# Fitting a nanobody to an EthD domain protein

Target, an EthD domain-containing protein from Verruconis gallopava: MTVTVTVLYPPGKFDLDYYLNKHIPLVAKVWGPKGMKDWRVVKNGPGPDGADAPYQIACVITFDSAESLQAALTDPGSKEVFEDPKNYTDEVSRKAIFLAGETVASG

Starting nanobody: QVQLQESGGGLVQPGGSLRLSCAASGDISNIILMGWYRQSPGKQRELVATILINGFTTHVYSVKGRFTISRENAKNAWYLQMNSLKPEDTGVYYCHAQAAFYESSWGQGTQVTVSS

Co-folded model of the target and the binder:
């Protein structure tokens, strides 16, 4: 049973080039050996009324099991992953939301 | 930052039960994983059980069927129910929280002693 982490970043400063070229590779280095399978980064545009999306950037990361995800989150190397956001987003944007879930269907 | 305080440790006979509690305060909205670790005399601190924010739990093999981690969101608290305790479960038990964008947080530890 695969599980997911979904990270949602609210509006604010977000260095997407750093995120894609530095942060994601760091995540893959630390969590790849811990059962991380893939990732997807989405940049959200404004809604139909022109208002900012409540979350400008979303990242969905797939792990091969809940045990793998929990092993990744408790790995000492994950400290570097959790401290890296200061390099691509400011303090205001650090109210990112982490969601853990299961893939229940896909098509 | 998250501040963690354990309670519920003590002396118990083999076969007995204890329930450890961890109360969290401070910047708790970003906690993504909670855990319990223990440190037995002469050994390094080791993982016992974890619970993810969505309720998924993991227990190490040596405690499966005997220990249960659980969470009470309304009280910002996590628990470790320890049943069928054995002398080898003796140690200092630490609660642990991992929040997004921060270092891990640890409690000060609570002593569990299983002996006759």
């Amino acid at each position: 049973m695969t599980v997911t982490v979904t990270v949602l970043y609210p509006p604010g400063k977000f260095d997407l080039d750093y995120y894609l070229n530095k942060h994601i590779p760091l995540v893959a280095k630390v969590w790849g050996p811990k059962g991380m399978k893939d990732w997807r980064v989405v940049k959200n545009g404004p809604g139909p009324d022109g208002a900012d999306a409540p979350y400008q950037i979303a990242c969905v990361i797939t792990f091969d099991s809940a045990e793998s995800l929990q092993a990744a989150l408790t790995d000492p190397g994950s400290k570097e992953v959790f401290e890296d956001p200061k390099n691509y987003t400011d303090e205001v944007s650090r109210k990112a939301i982490f969601l853990a879930g299961e893939t229940v269907a896909s098509g | 930052q998250v501040q963690l305080q354990e309670s519920g440790g003590g002396l118990v006979q083999p076969g007995g039960s204890l329930r450890l509690s961890c109360a969290a305060s401070g910047d708790i909205s970003n906690i993504i994983l909670m855990g319990w670790y223990r440190q037995s005399p002469g050994k390094q601190r080791e993982l016992v059980a974890t619970i993810l924010i969505n309720g998924f739990t993991t227990h190490v093999y040596s405690v499966k069927g005997r220990f249960t981690i659980s969470r009470e969101n309304a009280k910002n608290a996590w628990y470790l129910q320890m049943n069928s305790l054995k002398p080898e479960d003796t140690g200092v038990y630490y609660c642990h929280a991992q929040a997004a964008f921060y270092e891990s947080s640890w409690g000060q530890g609570t002593q569990v002693t299983v002996s006759s």

The site spans helical target residues from Ala66 to Arg94, loop residues including Lys95 and Ala96, and strand residues including Tyr9, Phe98 and Ala100. Numbering is sequential along each chain. Every structure and outcome here is computed rather than measured. Each round mutates the parent sequence, the best design so far.

## Round 1: p.Ile32Glu + p.Leu52Gly

Problem: How do an acid in CDR1 and a glycine in CDR2 fare?

Solution: The predicted effect is strongly negative, with no reliable pose. Ile32 packs against target Leu73, Phe82 and Phe98, and Leu52 against target Leu69 and Gln70. Burying charge and removing a side chain could both hurt.

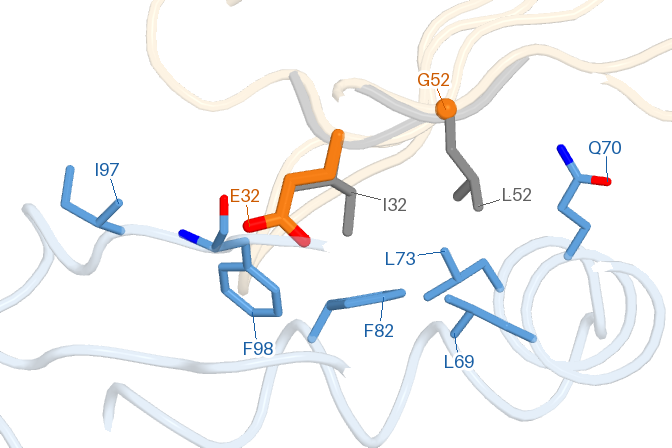
p.Ile32Glu + p.Leu52Gly overlaid on the parent pose near target Leu73 and Gln70, with old side chains gray, new ones orange and target residues blue. Each close-up shows one of several predicted models, with close polar atoms joined by dashes; the discussion ignores those that don't recur across predictions.

## Round 2: p.Asn54Ile + p.Thr58Leu

Problem: What if CDR2 becomes more hydrophobic?

Solution: The variant ranks lower, and its placement is uncertain. Neither new side chain can reproduce the hydrogen bonds from Asn54 to target Ala100's backbone and from Thr58 to target Gln70.

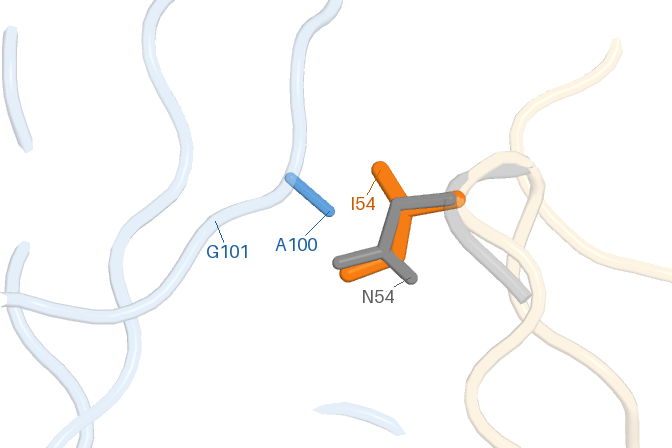
p.Asn54Ile overlaid on the parent pose by target Ala100 and Gly101.

## Round 3: p.Leu33Phe + p.Phe56Ser + p.Phe101Tyr

Problem: What follows from one mutation in each CDR?

Solution: The calculation disfavors the trio and finds no dependable pose. Originally Leu33 meets target Gln70, Leu73 and Thr74, Phe56 covers target Val3 and Ala66, and Phe101 meets target Pro85 and Phe98. Any of these fits may be disturbed.

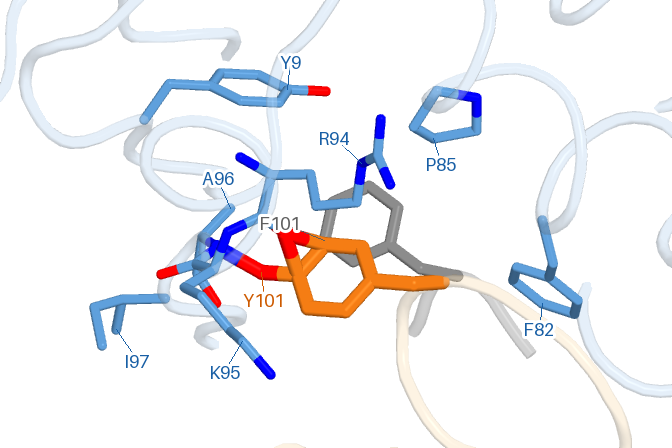
p.Phe101Tyr near target Tyr9, Pro85 and Ala96.

## Round 4: p.Ile32Leu + p.Gln98Arg + p.Tyr102Ser

Problem: How does reshaping CDR1 and CDR3 compare?

Solution: This variant scores above the parent sequence and replaces it. Leu32 keeps isoleucine's hydrophobic partners, and position 102 stays peripheral. Gln98 packs on target Phe82; the longer Arg98 also reaches target Leu73 and hydrogen-bonds to its backbone, a plausible source of the gain.

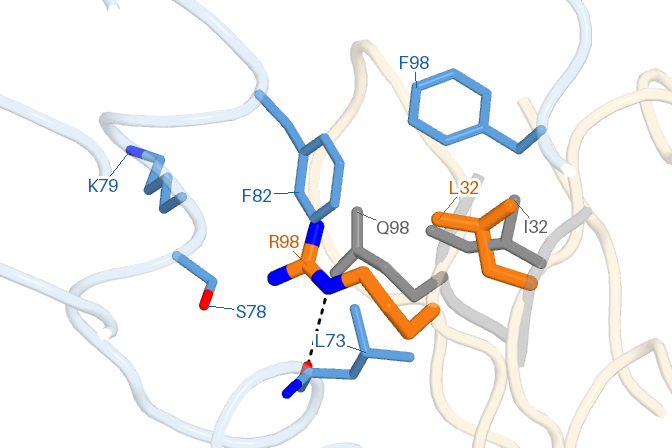
p.Ile32Leu + p.Gln98Arg beside target Leu73 and Phe82.

## Round 5: p.Asn30Met + p.Leu33Glu

Problem: What do methionine and glutamate do in CDR1?

Solution: They are predicted to be very harmful, leaving the pose unresolved. Asn30 only grazes target Ala96, so the likelier cause is charge replacing Leu33 against target Leu73.

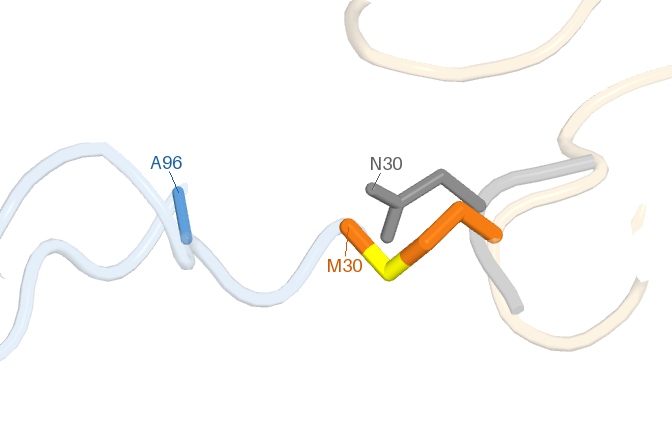
p.Asn30Met overlaid on the parent pose by target Ala96.

## Round 6: p.Asn30His + p.Ile53Phe

Problem: What happens with new rings in CDR1 and CDR2?

Solution: The predicted effect is strongly positive, and both carry forward. Where the old residues hardly touch, His30 packs on target Arg94 and Phe98 and hydrogen-bonds to target Ala96's backbone, while Phe53 covers target Phe98, Leu99 and Ala100. This apparently outweighs losing Asn54's hydrogen bond and Glu103's salt bridge to target Lys79.

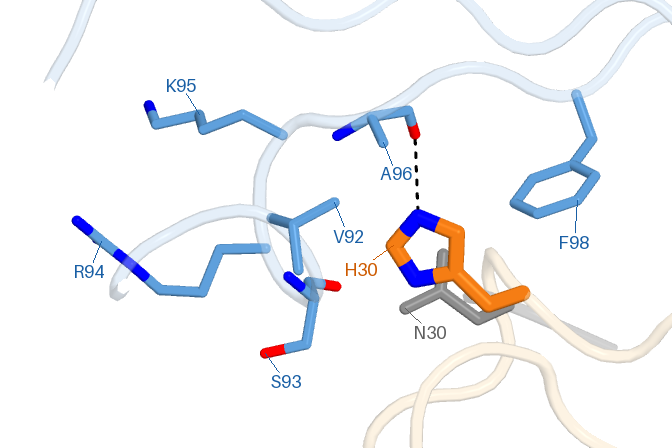
p.Asn30His among target Arg94, Ala96 and Phe98.

## Round 7: p.Phe56Tyr + p.Arg98Glu + p.Ala99Pro

Problem: How do a hydroxyl, a charge reversal and a proline combine?

Solution: The design ranks lower. Glu98 loses arginine's bond to target Leu73, as expected of an acid facing a backbone carbonyl. Tyr56 loses target Glu67, and proline may distort CDR3, since Ser102's backbone bond to target Phe82 disappears.

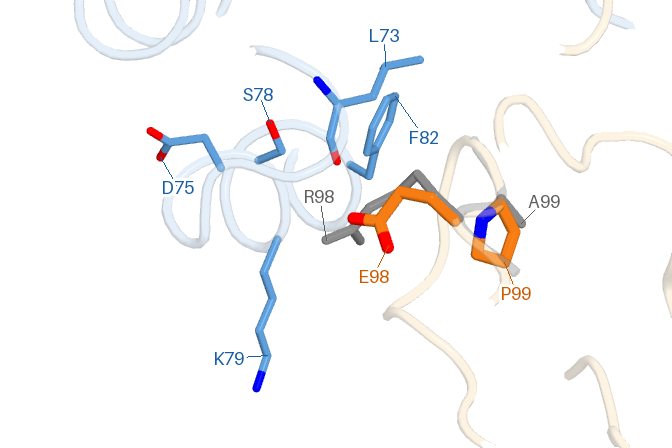
p.Arg98Glu + p.Ala99Pro near target Leu73 and Phe82.

## Round 8: p.Asn54Ile + p.Thr58Lys

Problem: What if isoleucine is paired with lysine in CDR2?

Solution: The calculation favors the pair, which enters the parent sequence. Lys58 keeps threonine's packing on target Gln70 and adds a salt bridge to target Glu67. Ile54 loosens asparagine's contact with target Ala100, so the charge pairing is the more visible explanation.

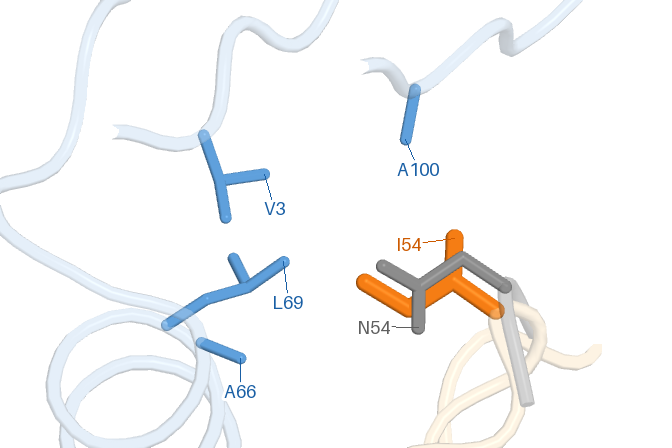
p.Asn54Ile near target Val3, Ala66, Leu69 and Ala100.

## Round 9: p.Ile54Asn + p.Ala99Ile

Problem: How does restoring asparagine while enlarging position 99 fare?

Solution: It scores below the parent sequence. Asn54 hydrogen-bonds to target Glu102 and Ile99 stays marginal, but the pose shifts. His30 loses its bond to target Ala96 and Leu32 leaves target Phe82, probably costing more than is gained.

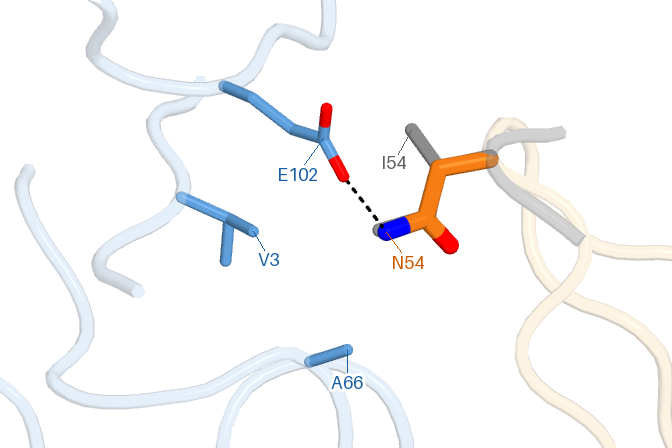
p.Ile54Asn near target Glu102, with the old binder overlaid on the new pose.

## Round 10: p.Phe56Asn + p.Ala99Ile

Problem: What if a CDR2 ring becomes an amide while position 99 grows?

Solution: The predicted effect is negative. Asn56 trades the ring's packing on target Glu67 and Gln70 for a backbone hydrogen bond to the latter. Ile99, like alanine, only skims target Phe82. Which mutation matters is unclear.

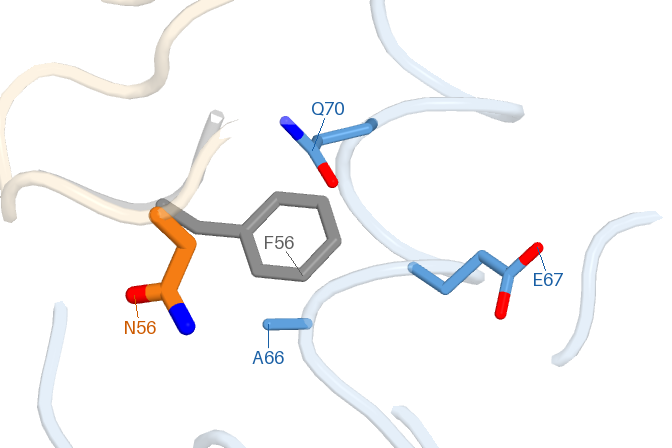
p.Phe56Asn beside target Ala66, Glu67 and Gln70.

## Round 11: p.Leu33Ile + p.Arg98Leu + p.Phe101Tyr

Problem: How do these CDR1 and CDR3 replacements compare?

Solution: They rank far lower. Ile33, branched nearer the backbone, loses leucine's close packing. Leu98 cannot make arginine's hydrogen bond, and Tyr101 gives up target Tyr9, Pro85, Ala96 and Phe98. All three may contribute.

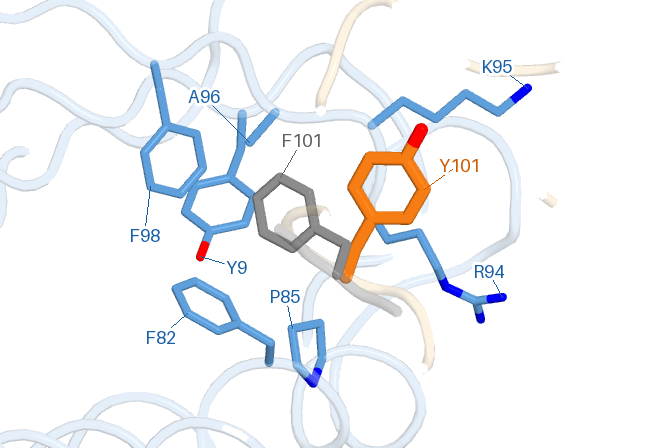
p.Phe101Tyr near target Tyr9, Pro85 and Arg94.

## Round 12: p.Leu32Met + p.Leu33Gln

Problem: What comes of replacing both neighboring CDR1 leucines?

Solution: The calculation strongly disfavors it. Met32 keeps target Phe98 but loses Leu73 and Phe82. Gln33 hydrogen-bonds to target Thr74 but leaves Gln70, apparently a poor exchange for compact hydrophobic packing.

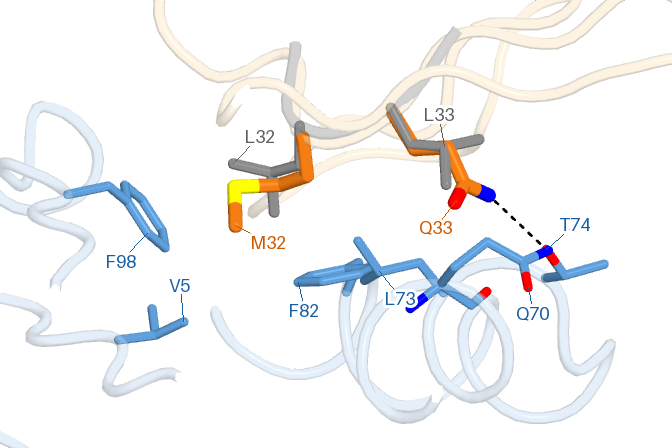
p.Leu32Met + p.Leu33Gln by target Leu73, Thr74 and Phe82.

## Round 13: p.Leu52Ile + p.Ile54Asp

Problem: How do an isomer swap and an acid fare in CDR2?

Solution: The pair is predicted to be very harmful. Ile52 trades target Ala66 and Gln70 for Leu73, and Lys58's salt bridge breaks. Asp54 finds no lasting partner; charge may suit the nonpolar surface around target Val3 and Ala100 poorly.

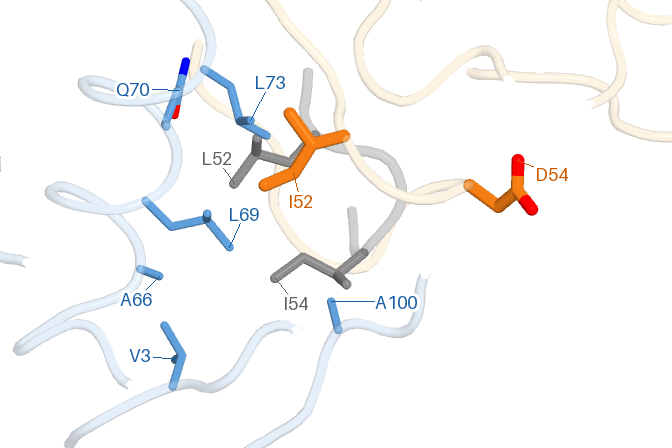
p.Leu52Ile + p.Ile54Asp near target Val3, Leu69 and Ala100.

## Round 14: p.Leu52His + p.Phe56Val

Problem: What if CDR2 gains one ring and loses another?

Solution: The variant scores far below the parent sequence, without a trustworthy pose. Leu52 and Phe56 both cover target Ala66 and Gln70, so altering their shapes together may spoil that fit.

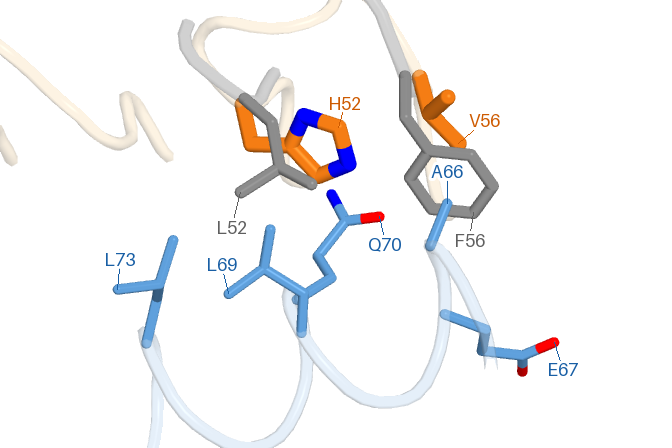
p.Leu52His + p.Phe56Val by target Ala66 and Gln70.

## Round 15: p.Leu52Asp + p.Ser102Arg

Problem: What do new charges in CDR2 and CDR3 do?

Solution: They are predicted to be roughly harmless, and the parent sequence stays. Asp52 replaces leucine's packing with a hydrogen bond to target Gln70. Arg102 keeps the backbone bond to target Phe82, despite nearing the like-charged target Arg94.

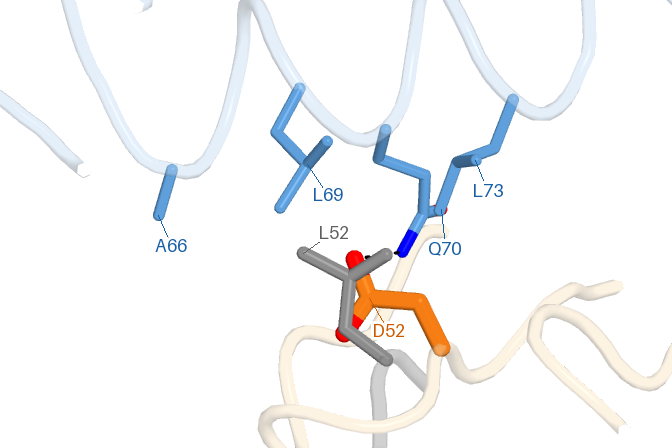
p.Leu52Asp near target Leu69 and Gln70.

## Round 16: p.Leu52Ile + p.Ala99Ile + p.Ser104Asp

Problem: How do two isoleucines and a CDR3 acid compare?

Solution: The predicted effect is about neutral, so none is kept. Ile52 exchanges target Ala66 for Leu73, while positions 99 and 104 make little or no contact. This points toward Asp54 as the liability in round 13.

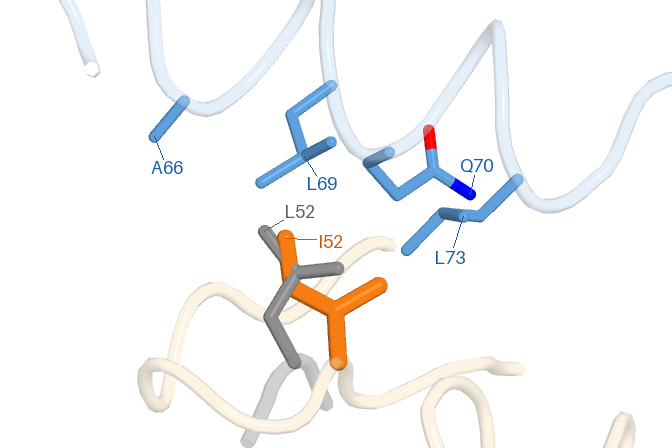
p.Leu52Ile beside target Leu69, Gln70 and Leu73.

## Round 17: p.Ile54Asn + p.Phe56Tyr

Problem: What if CDR2 becomes more polar?

Solution: It ranks lower. Tyr56 retains packing on target Ala66, Glu67 and Gln70, and position 54 remains marginal. The contacts do not explain the drop.

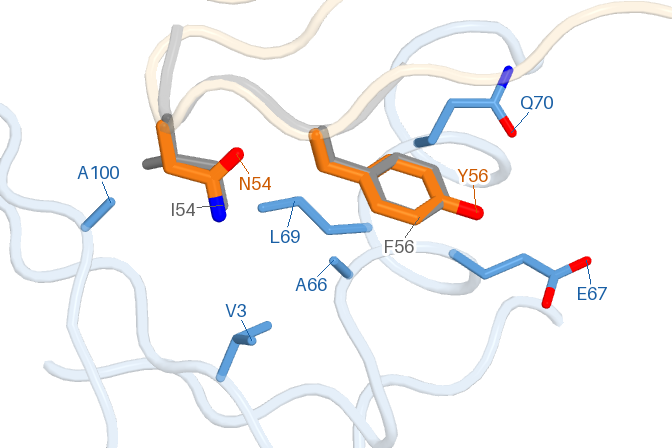
p.Ile54Asn + p.Phe56Tyr near target Ala66, Glu67 and Ala100.

## Round 18: p.Ile28Thr + p.Leu52Ile + p.Phe56Asn

Problem: How do threonine in CDR1 and two CDR2 replacements fare?

Solution: The variant ranks about level, leaving the parent sequence in place. Position 28 makes no lasting contact, and Ile52 reaches target Leu73. Asn56 hydrogen-bonds to target Gln70 through both backbone and side chain, perhaps offsetting the loss of ring packing and Lys58's salt bridge.

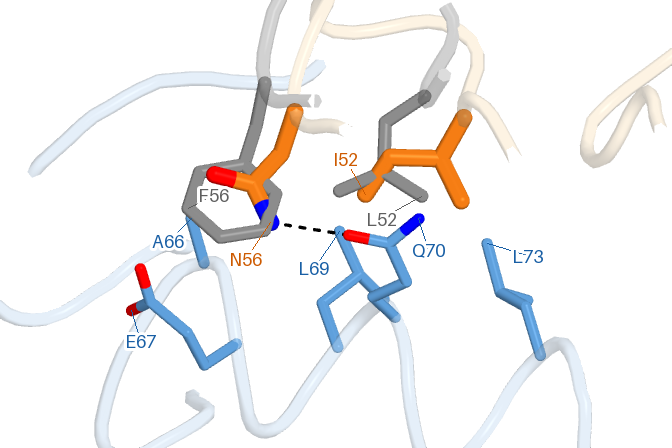
p.Leu52Ile + p.Phe56Asn by target Ala66, Gln70 and Leu73.

## What this target wants

The best design, from round 8, ranks far above the start and has a confidently predicted interface: QVQLQESGGGLVQPGGSLRLSCAASGDISHILLMGWYRQSPGKQRELVATILFIGFTKHVYSVKGRFTISRENAKNAWYLQMNSLKPEDTGVYYCHARAAFSESSWGQGTQVTVSS

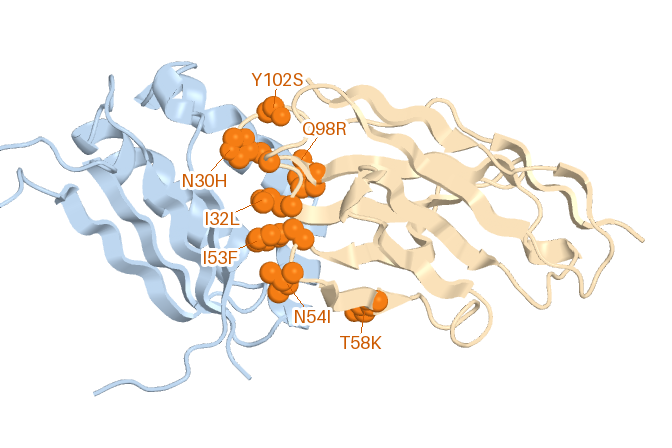
The final complex, with target pale blue, binder pale orange and mutated side chains as orange spheres.

The predictions favor hydrophobic cover of target Leu73, Phe82 and Phe98, supplied by binder Leu32, Leu33 and Phe101, with Phe53 against target Ala100. Around it they favor well-placed polar groups: His30 and Arg98 bonding to the target backbone, and Lys58 pairing with target Glu67.

Binder Leu52 and Phe56 pack along the target helix, though polar replacements that hydrogen-bond to target Gln70 can be tolerated. The calculations argue against replacing Leu33 or Arg98, acids at 32 or 54, and tyrosine at 56 or 101. Because mutations always come in combination, each single-position preference remains an inference.